A phenylalanine, set in a helix with a methionine nearby, marks the binding site on this putative phage tail assembly chaperone from the Vibrio harveyi group. The protein is the target for a 93-residue minibinder. All structures and binding outcomes here are computed, not measured.

Target sequence: MSDKTESKMQPIAIDENEALKILEGFAAKNEIIVPFVVNGQMLHEGIKFNVPLERYNKFLNDSQSGKQSMTATAKNFLIDIVDKEHKAFLIKSLQVKGVLNYFMERVTSEAQPNFGETLD

Starting binder: SDEEVREFYELLREIKREFRREVNEFKRGHDDDDSEELEEFRLGIIFFLAKAKQELLILLARGEDIEDYRREVKEKYRGIMRRLRRFKRRASR

In silico complex, binder last:
Amino acid sequence: MSDKTESKMQPIAIDENEALKILEGFAAKNEIIVPFVVNGQMLHEGIKFNVPLERYNKFLNDSQSGKQSMTATAKNFLIDIVDKEHKAFLIKSLQVKGVLNYFMERVTSEAQPNFGETLD
Amino acid sequence: SDEEVREFYELLREIKREFRREVNEFKRGHDDDDSEELEEFRLGIIFFLAKAKQELLILLARGEDIEDYRREVKEKYRGIMRRLRRFKRRASR
């Protein structure tokens, strides 16, 4: 019989919020810098985002709620976390098709620990 | 275990690759730009992968088995793909 089972874990369960706090310690920093490169041309050397765990969790919960379109949820998230000095540039850039997906993919890729793995 | 995490990420990578292939195939057959609905599917996959990574981290922090959740991710992805294929059929009429 394997004793790596759930039986030793059941009496004291960690709730979801506490587990997320532990996971935040693995990330250590909230800053993400995303270079904006299109067709080999660097349009911006690094747009800075500050992604506190609480805000990231809110984004993920909002994405599951169905109360807003995913586009609105993603746009609101990026605009909320972007460094003030880049905000106007980001807002203008997001009017171009594909740019929202470009930033969302890169921000979510960096916002969580990857255990030495990548989705690339 | 390290192997379970590696297998979980391999599933996520395969999902990303398959979705990209389906979208690219559709765009080659349709000369219009990205529709609003296609944009939503793309964001949906980004959200789906982000949520799957978050749940994996929670399960690991709790010391829980990840295989049931891995199967759940597969099932949910199949549902997403069914919706995408329905969209592609409607757009091709």

Each candidate is compared with the reference, the best design so far, which is initially the starting binder. Changes are always made to the binder.

## Candidate 1

Problem: Binder E36 has no lasting contact, while K53 rests against target Q112, both from helix 2. What do E36→D and K53→Y do together?

Solution: They are predicted to diminish binding sharply. D36 forms a salt bridge with target K97, and Y53 still meets Q112, but binder Y9 and L12 lose target L119. The bulky ring may disturb the target's C-terminal loop, though the pair leaves the cause open.

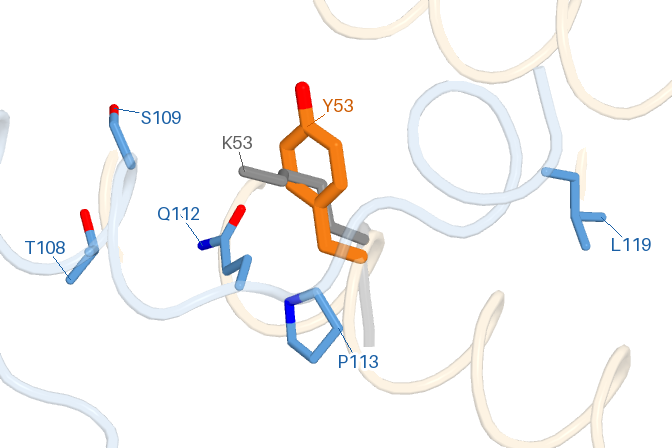
K53→Y near target Q112 and L119, with the old side chain gray, the new one orange and target residues blue. These views use one predicted model apiece and draw its polar contacts as dashes; some don't hold up in repeat predictions, and the text doesn't count them.

## Candidate 2

Problem: Binder G44, in helix 2, only grazes target M70. What follows from G44→A?

Solution: The predicted effect is negative. The methyl group reaches M70, but binder E40 loses its hydrogen bonds to the backbone of target M70 and T71. The helix probably sits too close here for a side chain.

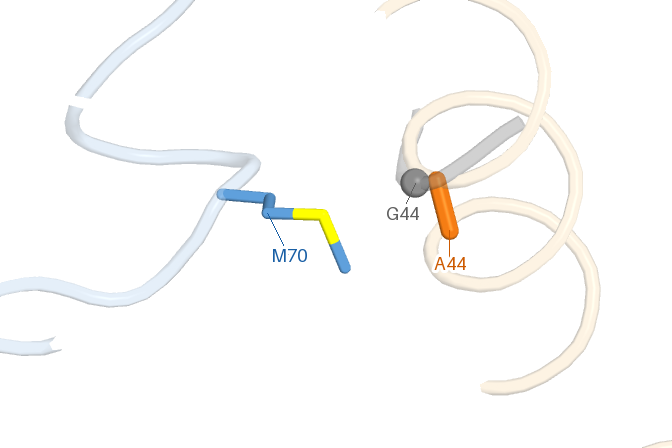
G44→A beside target M70.

## Candidate 3

Problem: Binder Y9, in helix 1, lies against target N114, E117 and L119. K51, in helix 2, brushes target E16, L60, N61 and Q64. How do Y9→K and K51→R fare?

Solution: This candidate scores below the reference. K9 hydrogen-bonds to the target's F115 backbone and R51 to Q64, while binder R13 loses its salt bridge to target E117. Removing the ring may loosen helix 1's hold on the loop.

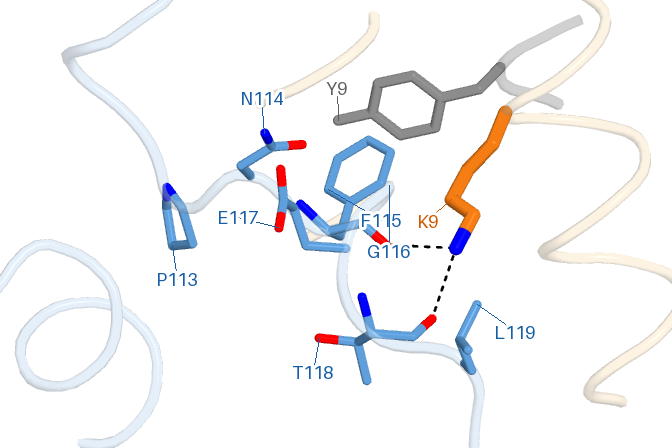
Y9→K among target N114, F115, E117 and L119.

## Candidate 4

Problem: Binder A50, midway along helix 2, touches target T108. What does A50→V do?

Solution: It is expected to hurt considerably. V50 keeps T108 and makes a backbone hydrogen bond with target Q112, but helix 1 loses contacts with target T118 and L119. A branched side chain probably wedges the surfaces apart.

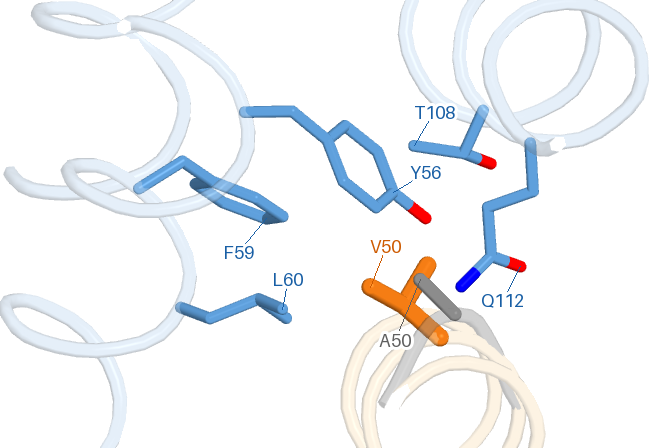
A50→V near target L60, T108 and Q112.

## Candidate 5

Problem: Binder K51 skims target Q64 and its neighbours. What happens with K51→R alone?

Solution: Predicted binding is essentially unchanged. R51 settles against Q64, while binder I58 loses target L20. Either long, positive side chain seems acceptable, which points to Y9→K as the trouble in candidate 3.

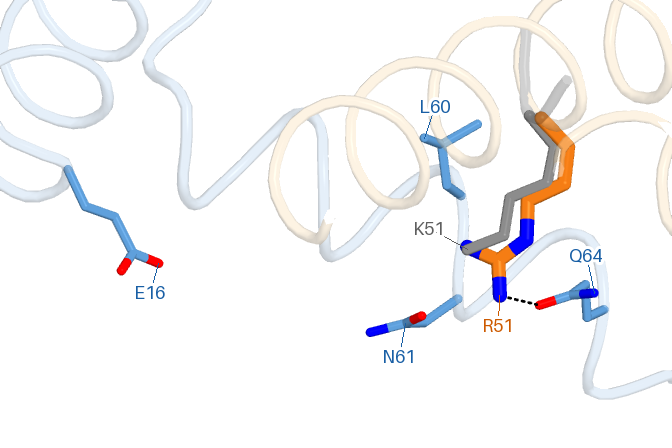
K51→R near target L60, N61 and Q64.

## Candidate 6

Problem: In helix 2, binder Q54 hydrogen-bonds to target N57 and touches L60, while E55 has no regular partner. What comes of Q54→H with E55→R?

Solution: The pair scores far below the reference. H54 keeps L60 but lacks the bond to N57, and R55 forms a salt bridge with target E16. Binder L12, R13 and E40 also lose contacts, suggesting a shifted fit that cannot be assigned to either change alone.

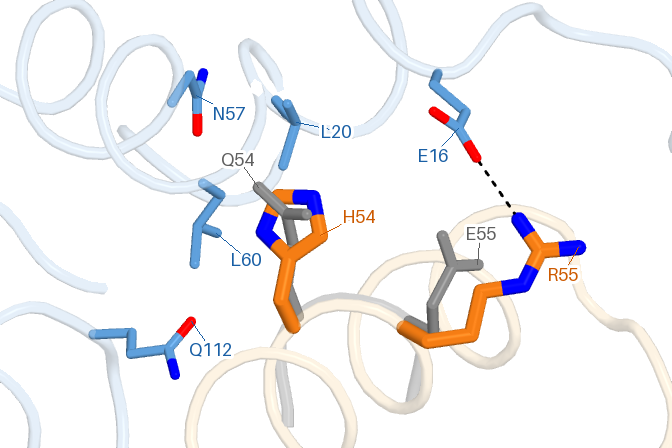
Q54→H and E55→R near target E16, N57 and L60.

## Candidate 7

Problem: Binder E36 lacks a stable contact, and K51 lightly touches target Q64. How does E36→D combine with K51→R?

Solution: The candidate scores about level with the reference. D36 pairs with target K97 and R51 hydrogen-bonds to Q64, perhaps gaining little because water competes for such polar groups. Since D36 is tolerated here, K53→Y is the likelier cause of candidate 1's drop.

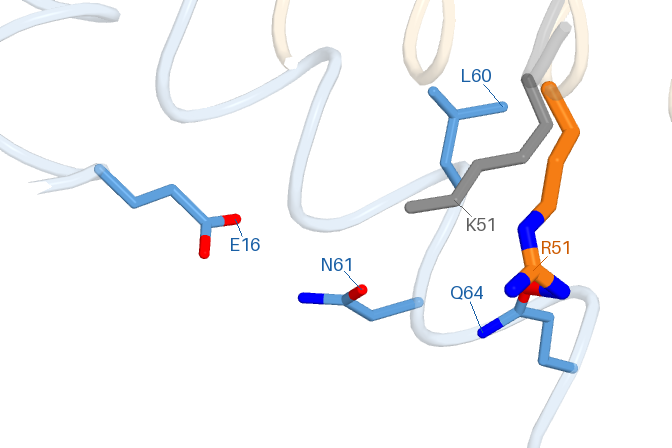
K51→R with target E16, L60, N61 and Q64.

## Candidate 8

Problem: Binder Y9 covers target N114, E117 and L119, and R62, in helix 2, grazes target I14 and E16. What is the effect of Y9→N with R62→K?

Solution: They are expected to hurt. K62 is as loosely engaged as the arginine was, N9 hardly reaches target G116, and binder R13 loses its bonds to target E117 and T118. As with lysine at position 9, the missing ring is the likely cause, though it is not tested alone.

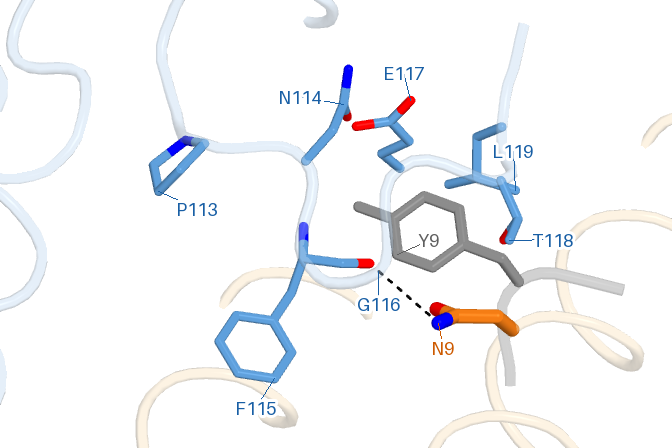
Y9→N near target G116, E117 and L119.

## Candidate 9

Problem: Binder E39, early in helix 2, hydrogen-bonds to target N101. How does E39→N compare?

Solution: The predicted effect is strongly negative. N39 keeps the bond, and binder L49 loses target L119, which hardly explains so large a drop. Glutamate's charge or reach may matter.

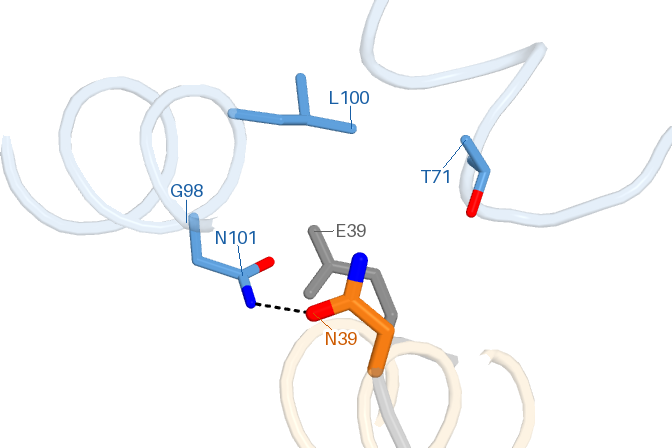
E39→N near target G98, L100 and N101.

## Candidate 10

Problem: Binder E55 holds no target residue consistently. What does E55→D do?

Solution: It is expected to make little difference. D55 also goes without a partner, so shortening the side chain while keeping its charge probably costs little.

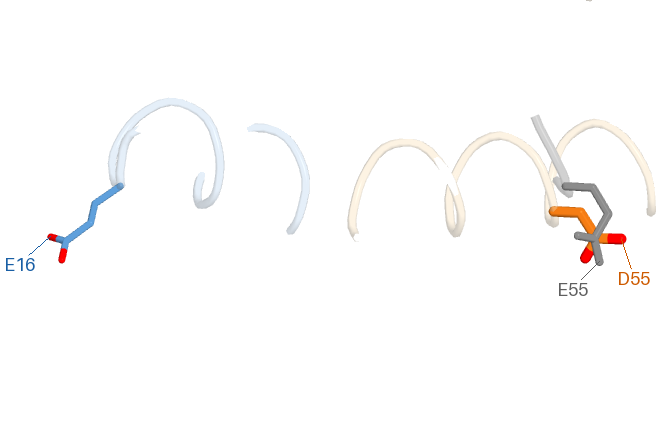
E55→D near target E16.

## Candidate 11

Problem: Binder F47, in helix 2, sits against target F59, S63 and M70. What follows from F47→I?

Solution: The change is predicted to boost binding, and this candidate becomes the reference. I47 keeps the same partners. Binder E39 gains contacts with target K97 and N101, while E40 gives up its backbone partners at M70 and T71. A more compact hydrophobic group may seat the helix better.

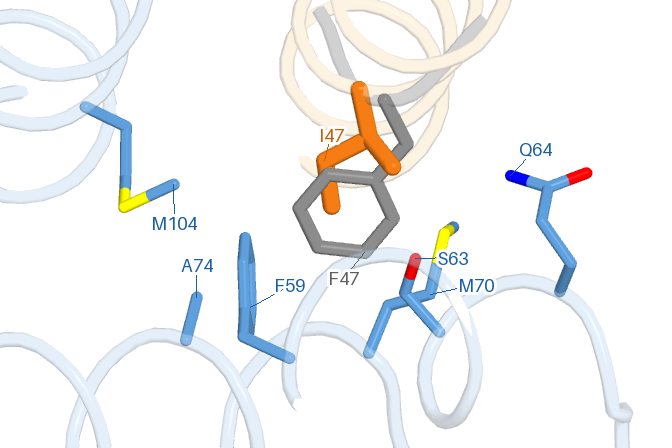
F47→I among target F59, S63 and M70.

## Candidate 12

Problem: With I47 in place, binder Q54 bonds to target N57 and touches L60, while R62 has no persistent contact. How do Q54→H and R62→L fare?

Solution: Together they score above the reference, and both are carried forward. H54 nestles among target L53, Y56, N57 and L60 and retains the hydrogen bond to N57. L62 meets target I14 and A19. Added nonpolar contact probably helps, but neither change can claim the credit. Histidine fared poorly in candidate 6, so its surroundings appear to matter.

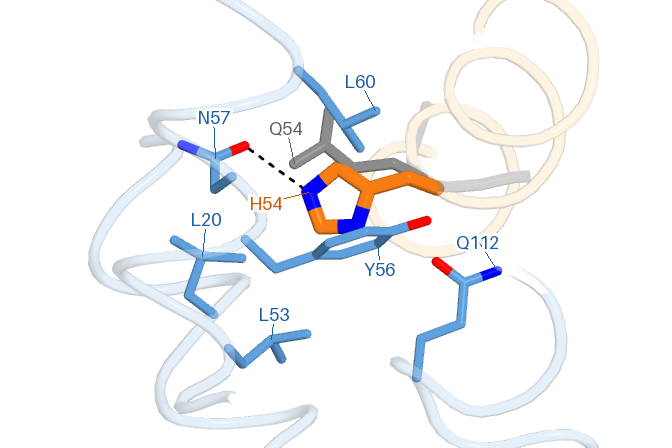
Q54→H near target L53, Y56, N57 and L60, with the old binder laid onto the new pose.

## Candidate 13

Problem: Binder K51 now lies along target L60 and Q64 and hydrogen-bonds to N61. What does K51→R do in this setting?

Solution: The predicted effect is neutral, and lysine stays. R51 bonds to Q64 and the L60 backbone instead, apparently an even trade.

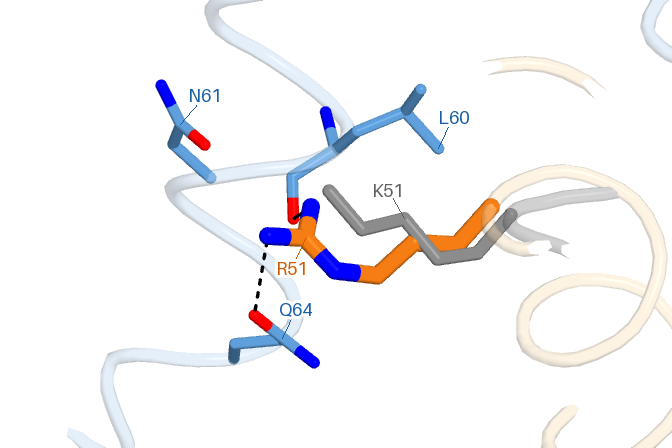
K51→R beside target L60, N61 and Q64.

## Candidate 14

Problem: Binder R42, in helix 2, makes only glancing contact with target N101. What comes of R42→F?

Solution: It is predicted to diminish binding. F42 gets no firmer hold on N101, and binder Y9 and L49 lose target T118 and L119, respectively. The ring seems to find no nonpolar partner at this polar edge.

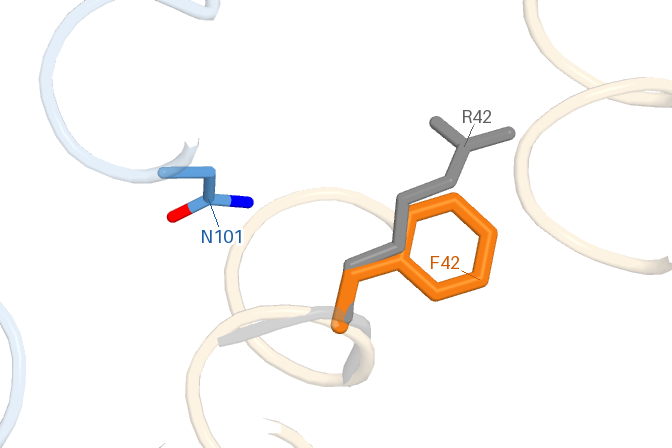
R42→F beside target N101.

## Candidate 15

Problem: Binder I47 fits among target F59, S63, M70 and M104. How does I47→A compare?

Solution: It scores well below the reference. A47 reaches only F59, probably leaving the pocket underfilled. Isoleucine appears to strike a balance between alanine and phenylalanine.

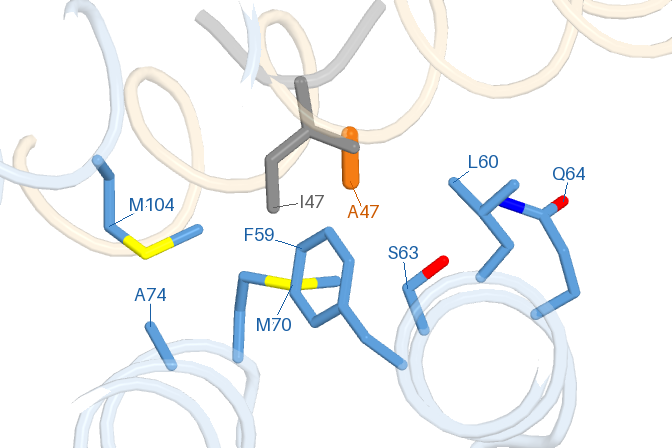
I47→A among target F59, S63, M70 and M104.

## Candidate 16

Problem: Binder A50 still rests on target T108. What is the effect of A50→I?

Solution: It is expected to hurt badly. The complex cannot be modelled reliably, so the new contacts are unknown. Taken with the valine result, this suggests too little room for branching.

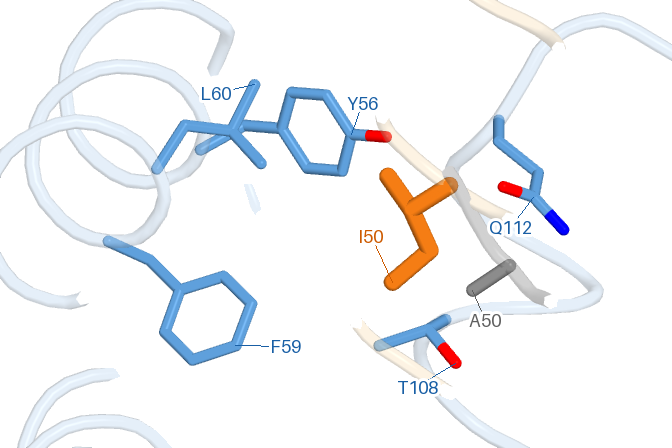
A50→I near target F59, L60 and T108.

## What the predictions favor

The best design is candidate 12, carrying F47→I, Q54→H and R62→L. It scores far above the starting binder, and its interface is predicted with confidence.

Final binder: SDEEVREFYELLREIKREFRREVNEFKRGHDDDDSEELEEFRLGIIIFLAKAKHELLILLALGEDIEDYRREVKEKYRGIMRRLRRFKRRASR

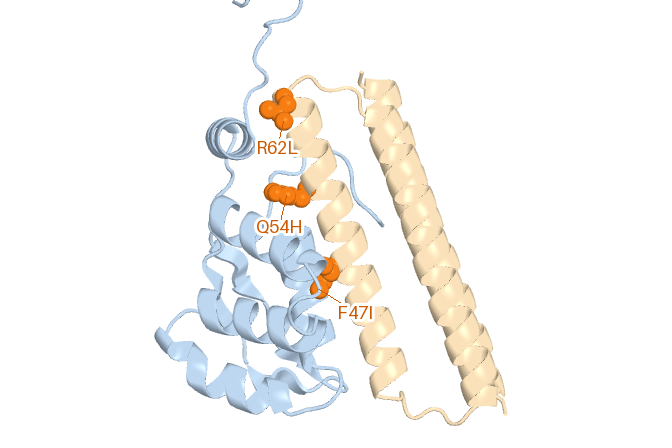
The final complex, with the target pale blue, the binder pale orange and side chains that differ from the start as orange spheres.

The predictions favor a binder whose helix 2 presents a closely fitted, largely nonpolar face. Position 47 wants a medium hydrophobic side chain against target F59, M70 and M104, supported by binder L43 and I46. Glycine at 44 and alanine at 50 seem to allow the close approach. Further along, binder H54 and L62 are favored as a pair, with the histidine by target Y56 and N57 and the leucine by I14 and A19.

On helix 1, the predictions favor an aromatic residue at 9, with L12 and R13 helping to hold target E117 to L119. Glutamate is preferred at binder position 39, while 51 accepts lysine or arginine and 55 either acid. Avoid enlarging positions 44 and 50, shrinking 47 to alanine, or placing a ring at 42 or, probably, 53. A new salt bridge alone is no assurance of better predicted binding.